# Designing a minibinder for restriction endonuclease subunit R

The target was restriction endonuclease subunit R from Flavobacteriales.

Target sequence: MRNCPTFEIVIMKKLNLKKFDLKIKIKDNKRLIFDCIRNSYFHLTKEEWVRQNVIQTLINDYDIPKSKISVEKGFKINSLNKRFDIIVFNSENKINLLVECKSYDVQINQKTIDQILIYNQEIKSEFLFVTNGLKHIFLKFDNNIPIIIDNLPDYYSL

Starting binder sequence: NMSKAQKQENMLNQLKIMLLVVQQMDPESASYKRNYDKIMELEKQLKEAIARVEAGEEGLEAEFEKIHQGMLEVDQ

Co-folded model of the target and the binder:
């Protein structure tokens, strides 16, 4: 019998970010979302929804080139393997922004902040961005001291 | 190689970050009020200790360590 693929209008959580047209498809009764950095489809979870909208925000609102964005990159930090959701390299190819994404139904807690601060002691990124898509925390490091800032600078200022 | 003043500024900034995180909680919850009140008391103690150092008082290392331990205990 016929099974024509149909394009469904997927109703997703409205985030506190600009709206982007993301590629979503259904395969084997599973919703998938396209990642333009990794050039692949991934399972559309609540956290993946946040991550993909953040990637688009970095590209479109902060003018960050795709070539300077890495997604789910792993590091070895003092014998521990740590993976960050999104990493941005500056024009000198140094890590200058670390991003941690949470599902939109999870409140950002102090444990999340403390962990990324600990890891940044080794990575020494100048900027941190922690978000669940609804609330956003931006930090800048000035002489190893984290300072709350209202927004990230544009890429050309990274 | 943070100076003594830089370490004090770092503690102040960490309390500001902790307050930002607590303010995302439900403001009517008992956990919000308890954590908010604890952070505000720690900030008061830290500012008072910094003022004593700026006035020339020495030997306050134990007071700063006590404040730091209190920060670690917030929202345990």
């Amino acid at each position: 019998m016929r099974n024509c693929p149909t394009f469904e209008i997927v109703i997703m959580k409205k985030l506190n970010l600009k709206k982007f047209d993301l590629k979503i498809k259904i395969k084997d009764n599973k919703r998938l979302i396209f990642d333009c950095i990794r050039n692949s489809y991934f399972h559309l979870t609540k956290e993946e929804w946040v991550r993909q909208n953040v990637i688009q925000t970095l590209i479109n609102d902060y003018d960050i080139p795709k070539s300077k964005i890495s997604v789910e990159k792993g590091f070895k930090i003092n014998s521990l393997n740590k993976r960050f959701d999104i990493i941005v390299f500056n024009s000198e190819n140094k890590i200058n922004l670390l991003v941690e994404c949470k599902s939109y139904d999870v409140q950002i807690n102090q444990k999340t902040i403390d962990q990324i601060l600990i890891y940044n002691q080794e990575i020494k990124s100048e900027f941190l961005f922690v978000t669940n898509g609804l609330k956003h925390i931006f930090l800048k490091f000035d002489n190893n001291i984290p300072i709350i800032i209202d927004n990230l600078p544009d890429y050309y200022s990274l | 190689n943070m100076s003594k003043a830089q370490k004090q500024e770092n503690m102040l900034n960490q309390l500001k970050i902790m307050l930002l995180v607590v303010q995302q909680m439900d403001p009517e919850s008992a956990s919000y009020k308890r954590n908010y009140d604890k952070i505000m008391e720690l900030e008061k103690q830290l500012k008072e200790a910094i003022a004593r150092v700026e006035a020339g008082e020495e030997g306050l290392e134990a007071e700063f360590e006590k404040i730091h331990q209190g920060m670690l205990e917030v929202d345990q």

However plausible they seem, all structures and binding effects here were computed, not measured.

## Step 1: E9W+N10V

On this prediction, E9W+N10V made binding far weaker than in the starting design, which remained the template for further swaps. On the binder's first helix, Glu9 had grazed target Ile145 and Asn10 had packed against it. Tryptophan and valine might seem good partners for isoleucine, but the variant could not be placed reliably, leaving the loss unexplained.

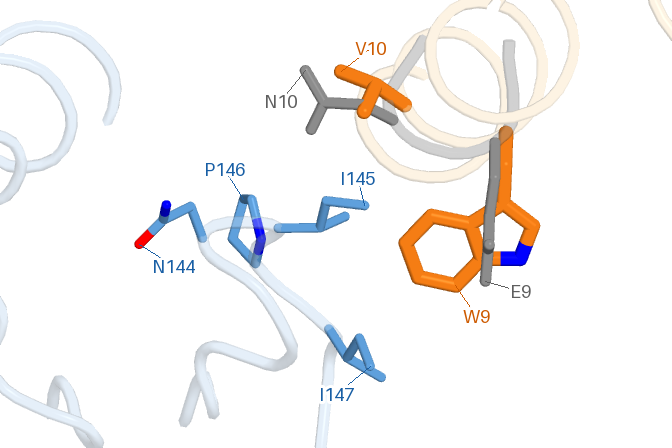
N10V and E9W with target Asn144, Ile145, Pro146 and Ile147, showing old side chains in gray, new ones in orange and target residues in blue. Throughout, dashed lines are the polar contacts of just the one model drawn; the discussion ignores those that don't recur across predictions.

## Step 2: I17M+Q24I

Following I17M+Q24I, the modelled complex was far less stable than the template's. On the first helix, binder Ile17 had rested against target Leu139, Pro146 and Ile148, while binder Gln24 had met target Lys135 and made a backbone hydrogen bond to target Gln107. No dependable pose emerged. Either a more flexible side chain on the hydrophobic patch or the loss of a polar one could have been responsible.

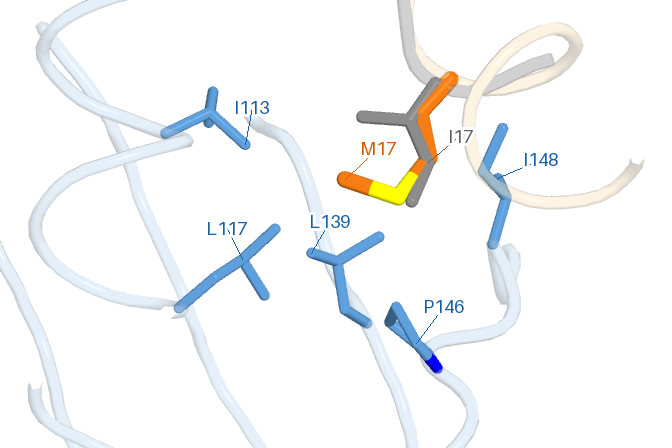
I17M, with the variant laid onto the template's pose, beside target Ile113, Leu117, Leu139, Pro146 and Ile148.

## Step 3: N10D+D26N

Swapping in N10D+D26N gave a weaker predicted binder than the template. Binder Asn10 had lain against target Ile145, and Asp26, in a binder loop, had only brushed target Gln107. A negative charge beside isoleucine may have been costly, but the paired swaps and an uncertain pose left the cause open.

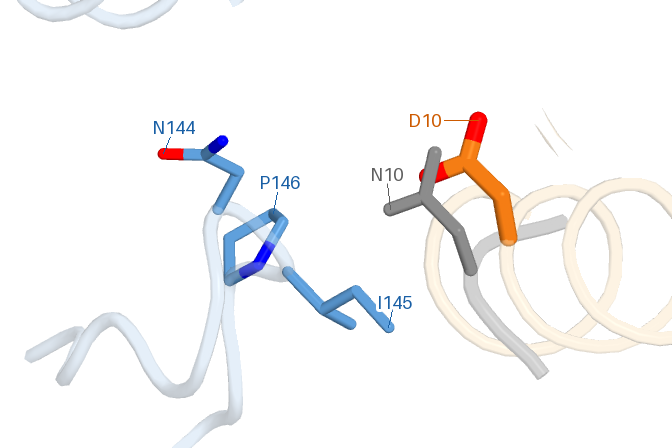
N10D beside target Asn144, Ile145 and Pro146.

## Step 4: N10S+Q24I

With N10S+Q24I, recognition of the target was predicted to deteriorate sharply. Serine shortened the side chain facing target Ile145, and isoleucine removed the amide beside target Lys135. Again the binder found no trustworthy placement. Q24I had now appeared in two large losses, which cast suspicion on it without isolating it.

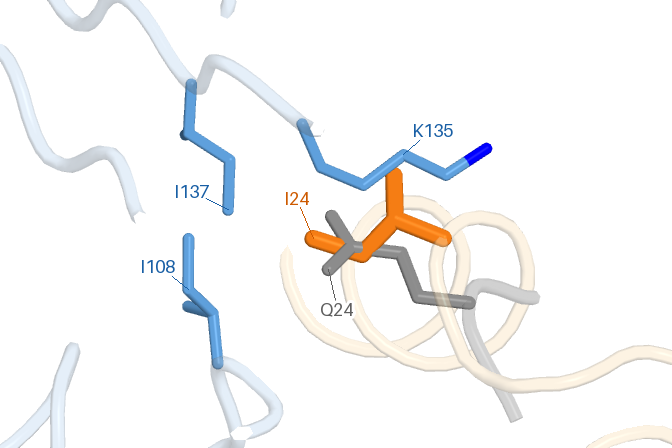
Q24I with target Ile108, Lys135 and Ile137.

## Step 5: N13Q

As for N13Q, the binder ended up binding far better in the prediction, and this variant became the template. On the first helix, binder Asn13 had touched target Ile145; Gln13 kept that contact and also reached target Ile147. Glutamine carries the same amide on a chain one methylene longer, and that reach probably let it cover more of this hydrophobic strand.

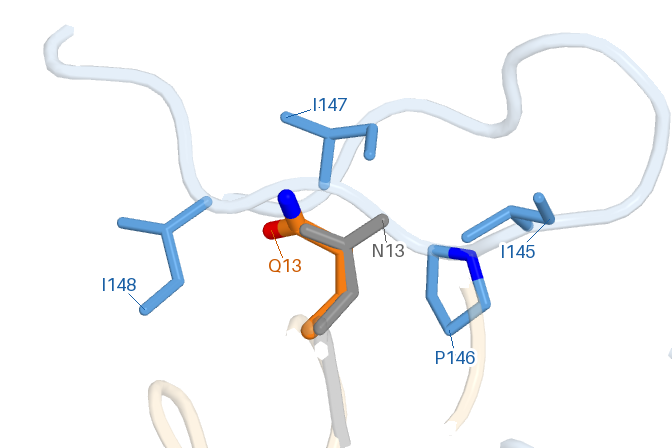
N13Q alongside target Ile145, Pro146, Ile147 and Ile148.

## Step 6: Q6F+D75H

After the binder underwent Q6F+D75H, its complex was expected to form about as readily as the template's. On the first helix, binder Gln6 had skimmed target Asn143 and Ile145, whereas Phe6 packed against Asn144 and Ile145. On the third helix, binder His75 met target Gln110, where Asp75 had lacked a steady partner. The added contacts brought no net benefit, and neither swap was kept.

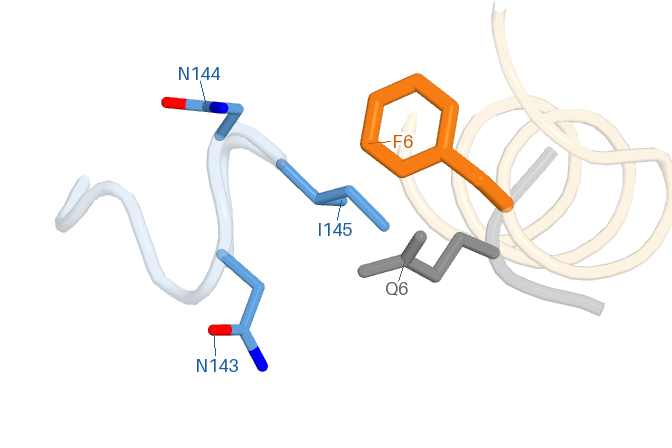
Q6F near target Asn143, Asn144 and Ile145.

## Step 7: Q14N+L46A

On this prediction, Q14N+L46A made binding far stronger, and both swaps joined N13Q in the template. Local contacts did not explain the gain. Binder Asn14, like Gln14, only grazed target Leu117 and Pro146, and position 46, on the second helix, had no steady target contact before or after.

The new hydrogen bonds lay elsewhere. Binder Gln24 bonded to the backbone of target Ile108, while binder Ser29 and the backbone of Asp26 bonded to target Gln107. A smaller residue at 46 may have let the helices settle differently against this target loop, although neither swap was tested alone.

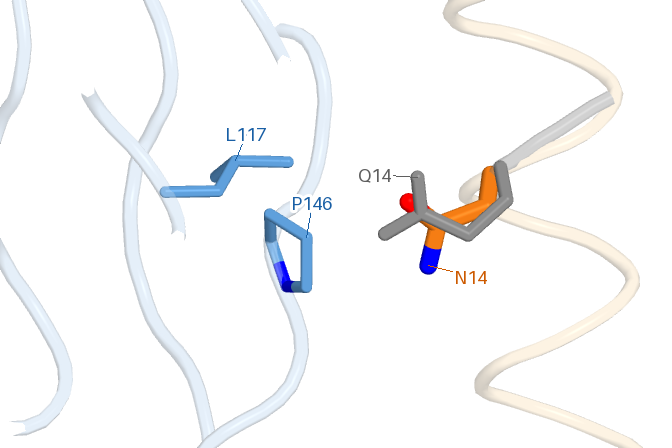
Q14N with target Leu117 and Pro146.

## Step 8: L20K+M25Y

Following L20K+M25Y, the computed complex was about equally stable, so the template stood. On the first helix, binder Lys20 lay against target Ile137 and Ile148 just as Leu20 had, presumably using the hydrocarbon part of its side chain. In the binder loop, Tyr25 made fuller contact with target Gln107 than Met25 had.

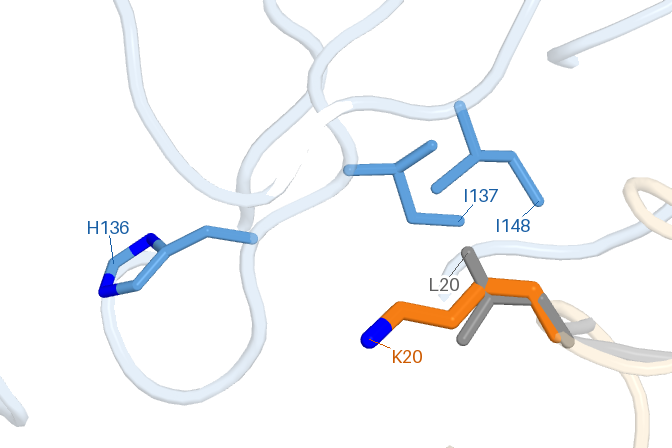
L20K beside target His136, Ile137 and Ile148.

## Step 9: N10L+A49L

Swapping in N10L+A49L left predicted binding much like the template's, and the pair was set aside. Binder Leu10 took over the contact of Asn10 with target Ile145, while position 49, on the second helix, stayed out of the interface. Binder Asp75, which in this template hydrogen-bonded to the backbone of target Gln110, lost that bond without evident cost.

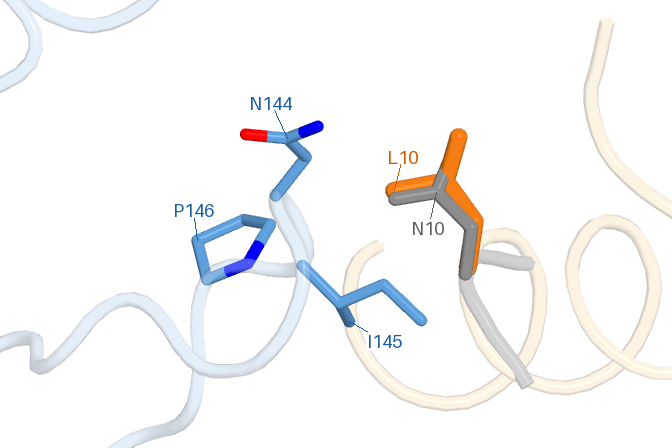
N10L with target Asn144, Ile145 and Pro146.

## Step 10: M25L

As for M25L, the binder was predicted to bind about as well as before, and the swap was not kept. Binder Leu25 packed against target Gln107, which Met25 had hardly touched. Extra nonpolar contact with this polar residue seemed to be worth little.

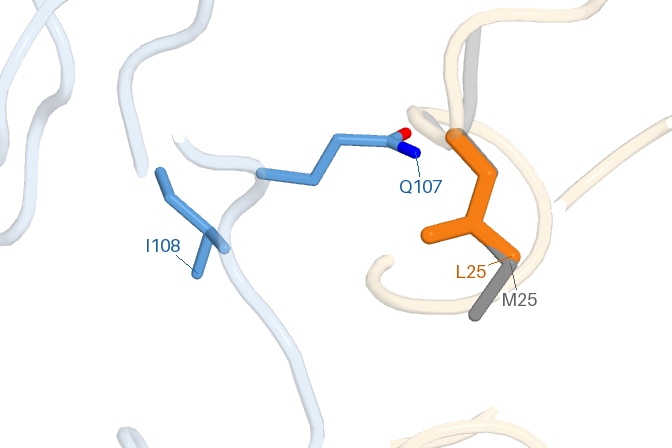
M25L next to target Gln107 and Ile108.

## Step 11: M71Q+D75H

With M71Q+D75H, predicted recognition deteriorated greatly relative to the template. On the binder's third helix, Met71 had leaned on target Gln110. Binder Asp75 had contacted target Asn109 and Gln110 and hydrogen-bonded to the backbone of Gln110 and Lys111, a role that suits a carboxylate.

Neither replacement held a steady contact, and the bonds from binder Gln24, Asp26 and Ser29 to the target loop also vanished. D75H had been tolerated in step 6, but Asp75 was not then engaged, so the blame could not be assigned to M71Q alone.

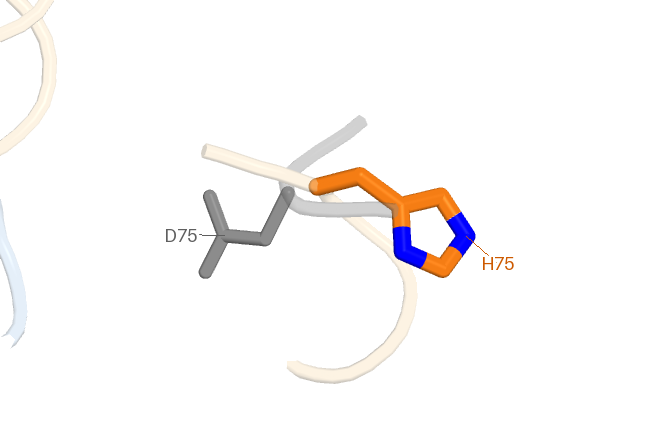
D75H, with the old binder laid onto the new pose and no target residue close enough to draw.

## Step 12: N10L+A46L

After N10L+A46L, the complex was expected to form far less readily than the template's. Binder Leu10 still met target Ile145, and Leu46 had no steady target partner. Binder Val21 gained contact with target Gln110, but the hydrogen bonds acquired in step 7 disappeared. Since N10L had been tolerated in step 9, restoring bulk at 46 was the likelier cause, perhaps through the binder's internal packing.

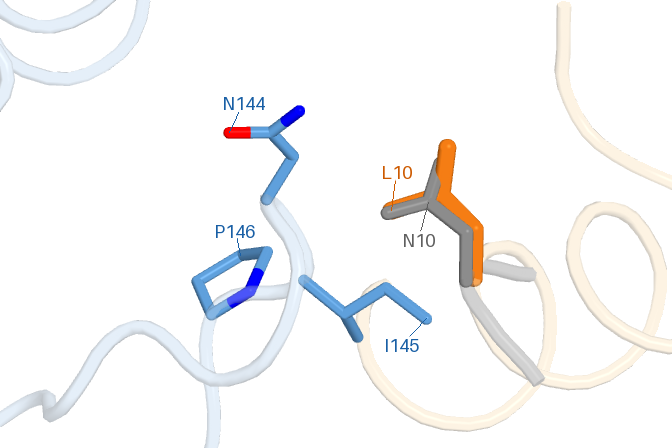
N10L near target Asn144, Ile145 and Pro146.

## Step 13: N14L

On this prediction, N14L made binding essentially no different, and the template kept Asn14. Both side chains only brushed target Leu117 and Pro146 from the first helix. Asparagine itself thus seemed unnecessary there, another hint that L46A had mattered in step 7.

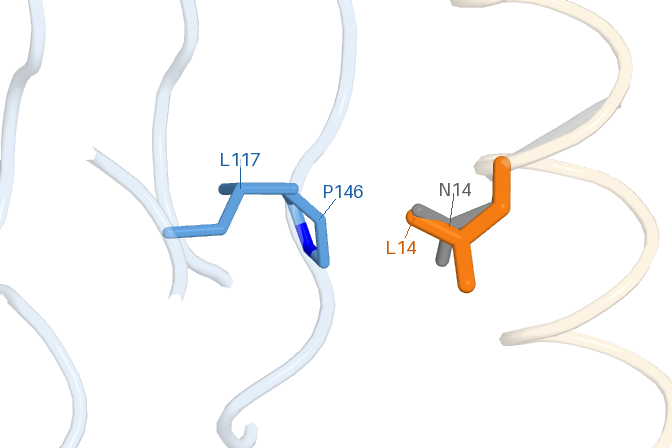
N14L beside target Leu117 and Pro146.

## Step 14: M18H

Following M18H, the modelled complex was far less stable, and the swap was dropped. On the first helix, binder Met18 had scarcely reached target Gln110, whereas His18 pressed against it. Meanwhile, binder Gln24, Asp26 and Ser29 lost their hydrogen bonds to the target loop. The rigid ring may have shifted the binder, gaining a local contact at the expense of the wider fit.

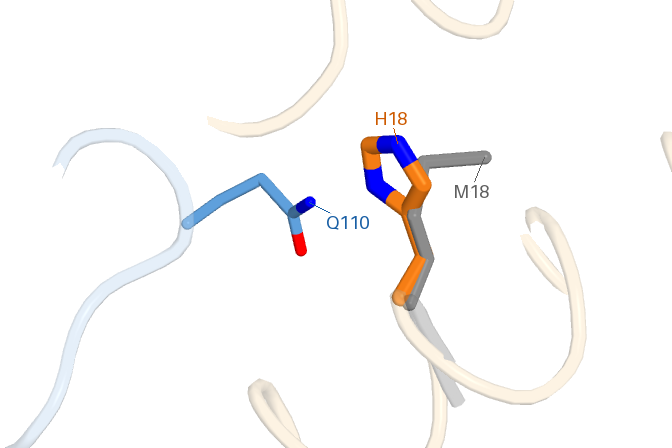
M18H with target Gln110.

## Step 15: S31N+H68M

Swapping in S31N+H68M gave a far weaker predicted binder than the template. Position 31, on the second helix, had no lasting target contact either way. On the third helix, binder His68 had packed against target Gln110 and Asp114 and hydrogen-bonded to Asp114; Met68 kept none of this.

Binder Met71 also left target Gln110, and binder Gln24 and Ser29 lost their bonds to the target loop. Removing the polar partner of Asp114 was the more plausible cause, though H68M was not isolated.

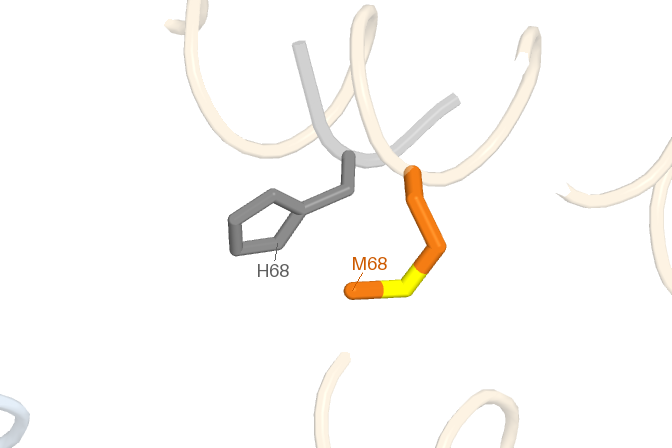
H68M, with the old binder laid onto the new pose and no target residue near enough to show.

## Step 16: N10Y+A30P

With N10Y+A30P, recognition was predicted to continue largely unaltered, and the template stayed. Binder Tyr10 added target Pro146 to the Ile145 contact made by Asn10, while position 30, on the second helix, remained without a steady partner. Binder Asp75 lost its contact with target Asn109 and its bonds to the backbone of Gln110 and Lys111. Gains and losses may have cancelled, or both may have been minor.

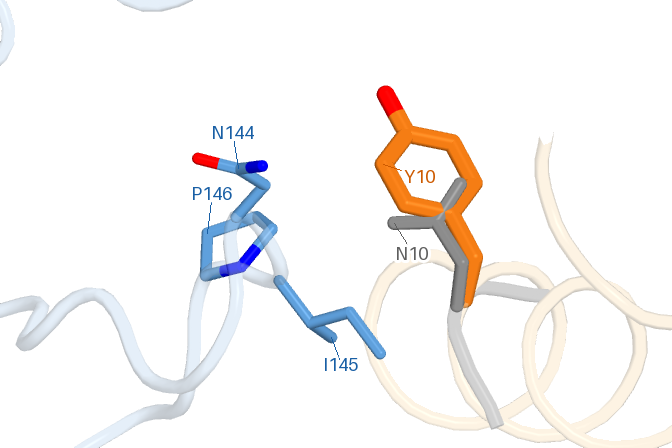
N10Y alongside target Asn144, Ile145 and Pro146.

## Step 17: M25V

As for M25V, the binder ended up with about the same computed binding, and the swap was not adopted. Binder Val25, like Met25, only grazed target Gln107. Binder Gln24 gained packing against target Ile137 but lost its bond to Ile108, and binder Ser29 lost its bond to Gln107. Those particular hydrogen bonds therefore appeared dispensable in this variant.

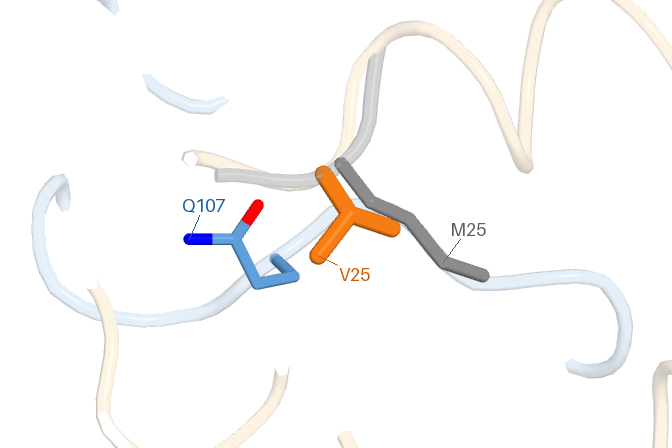
M25V beside target Gln107.

## The final design

The best design carried N13Q+Q14N+L46A and was predicted to bind far better than the start, with a confidently modelled interface.

Final binder sequence: NMSKAQKQENMLQNLKIMLLVVQQMDPESASYKRNYDKIMELEKQAKEAIARVEAGEEGLEAEFEKIHQGMLEVDQ

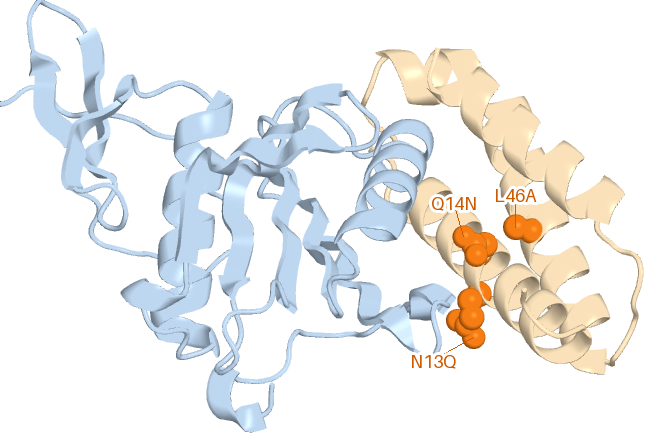
The whole final complex, with the target in pale blue, the binder in pale orange and side chains that differ from the start as orange spheres.

## What this target wants from a binder

The predictions favored covering the target's hydrophobic strands with the first helix: binder Ile17 against Leu139, Pro146 and Ile148, leucine or lysine at 20 against Ile137 and Ile148, and a glutamine at 13 long enough to span Ile145 and Ile147.

Around target Gln107 and Ile108, they favored hydrogen bonds from binder Gln24, Ser29 and the Asp26 backbone, though not every bond was essential. A small residue at binder position 46 appeared to help indirectly. On the target helix, they favored binder His68 as a polar partner for Asp114, with binder Met71, Leu72 and Asp75 gathered around Gln110.

The changes to avoid were histidine at 18 and, on the evidence of paired swaps, isoleucine at 24, leucine at 46, and replacing His68 or Met71 and Asp75 together. Variants with extra contact at binder positions 6, 10 or 25 brought no predicted gain.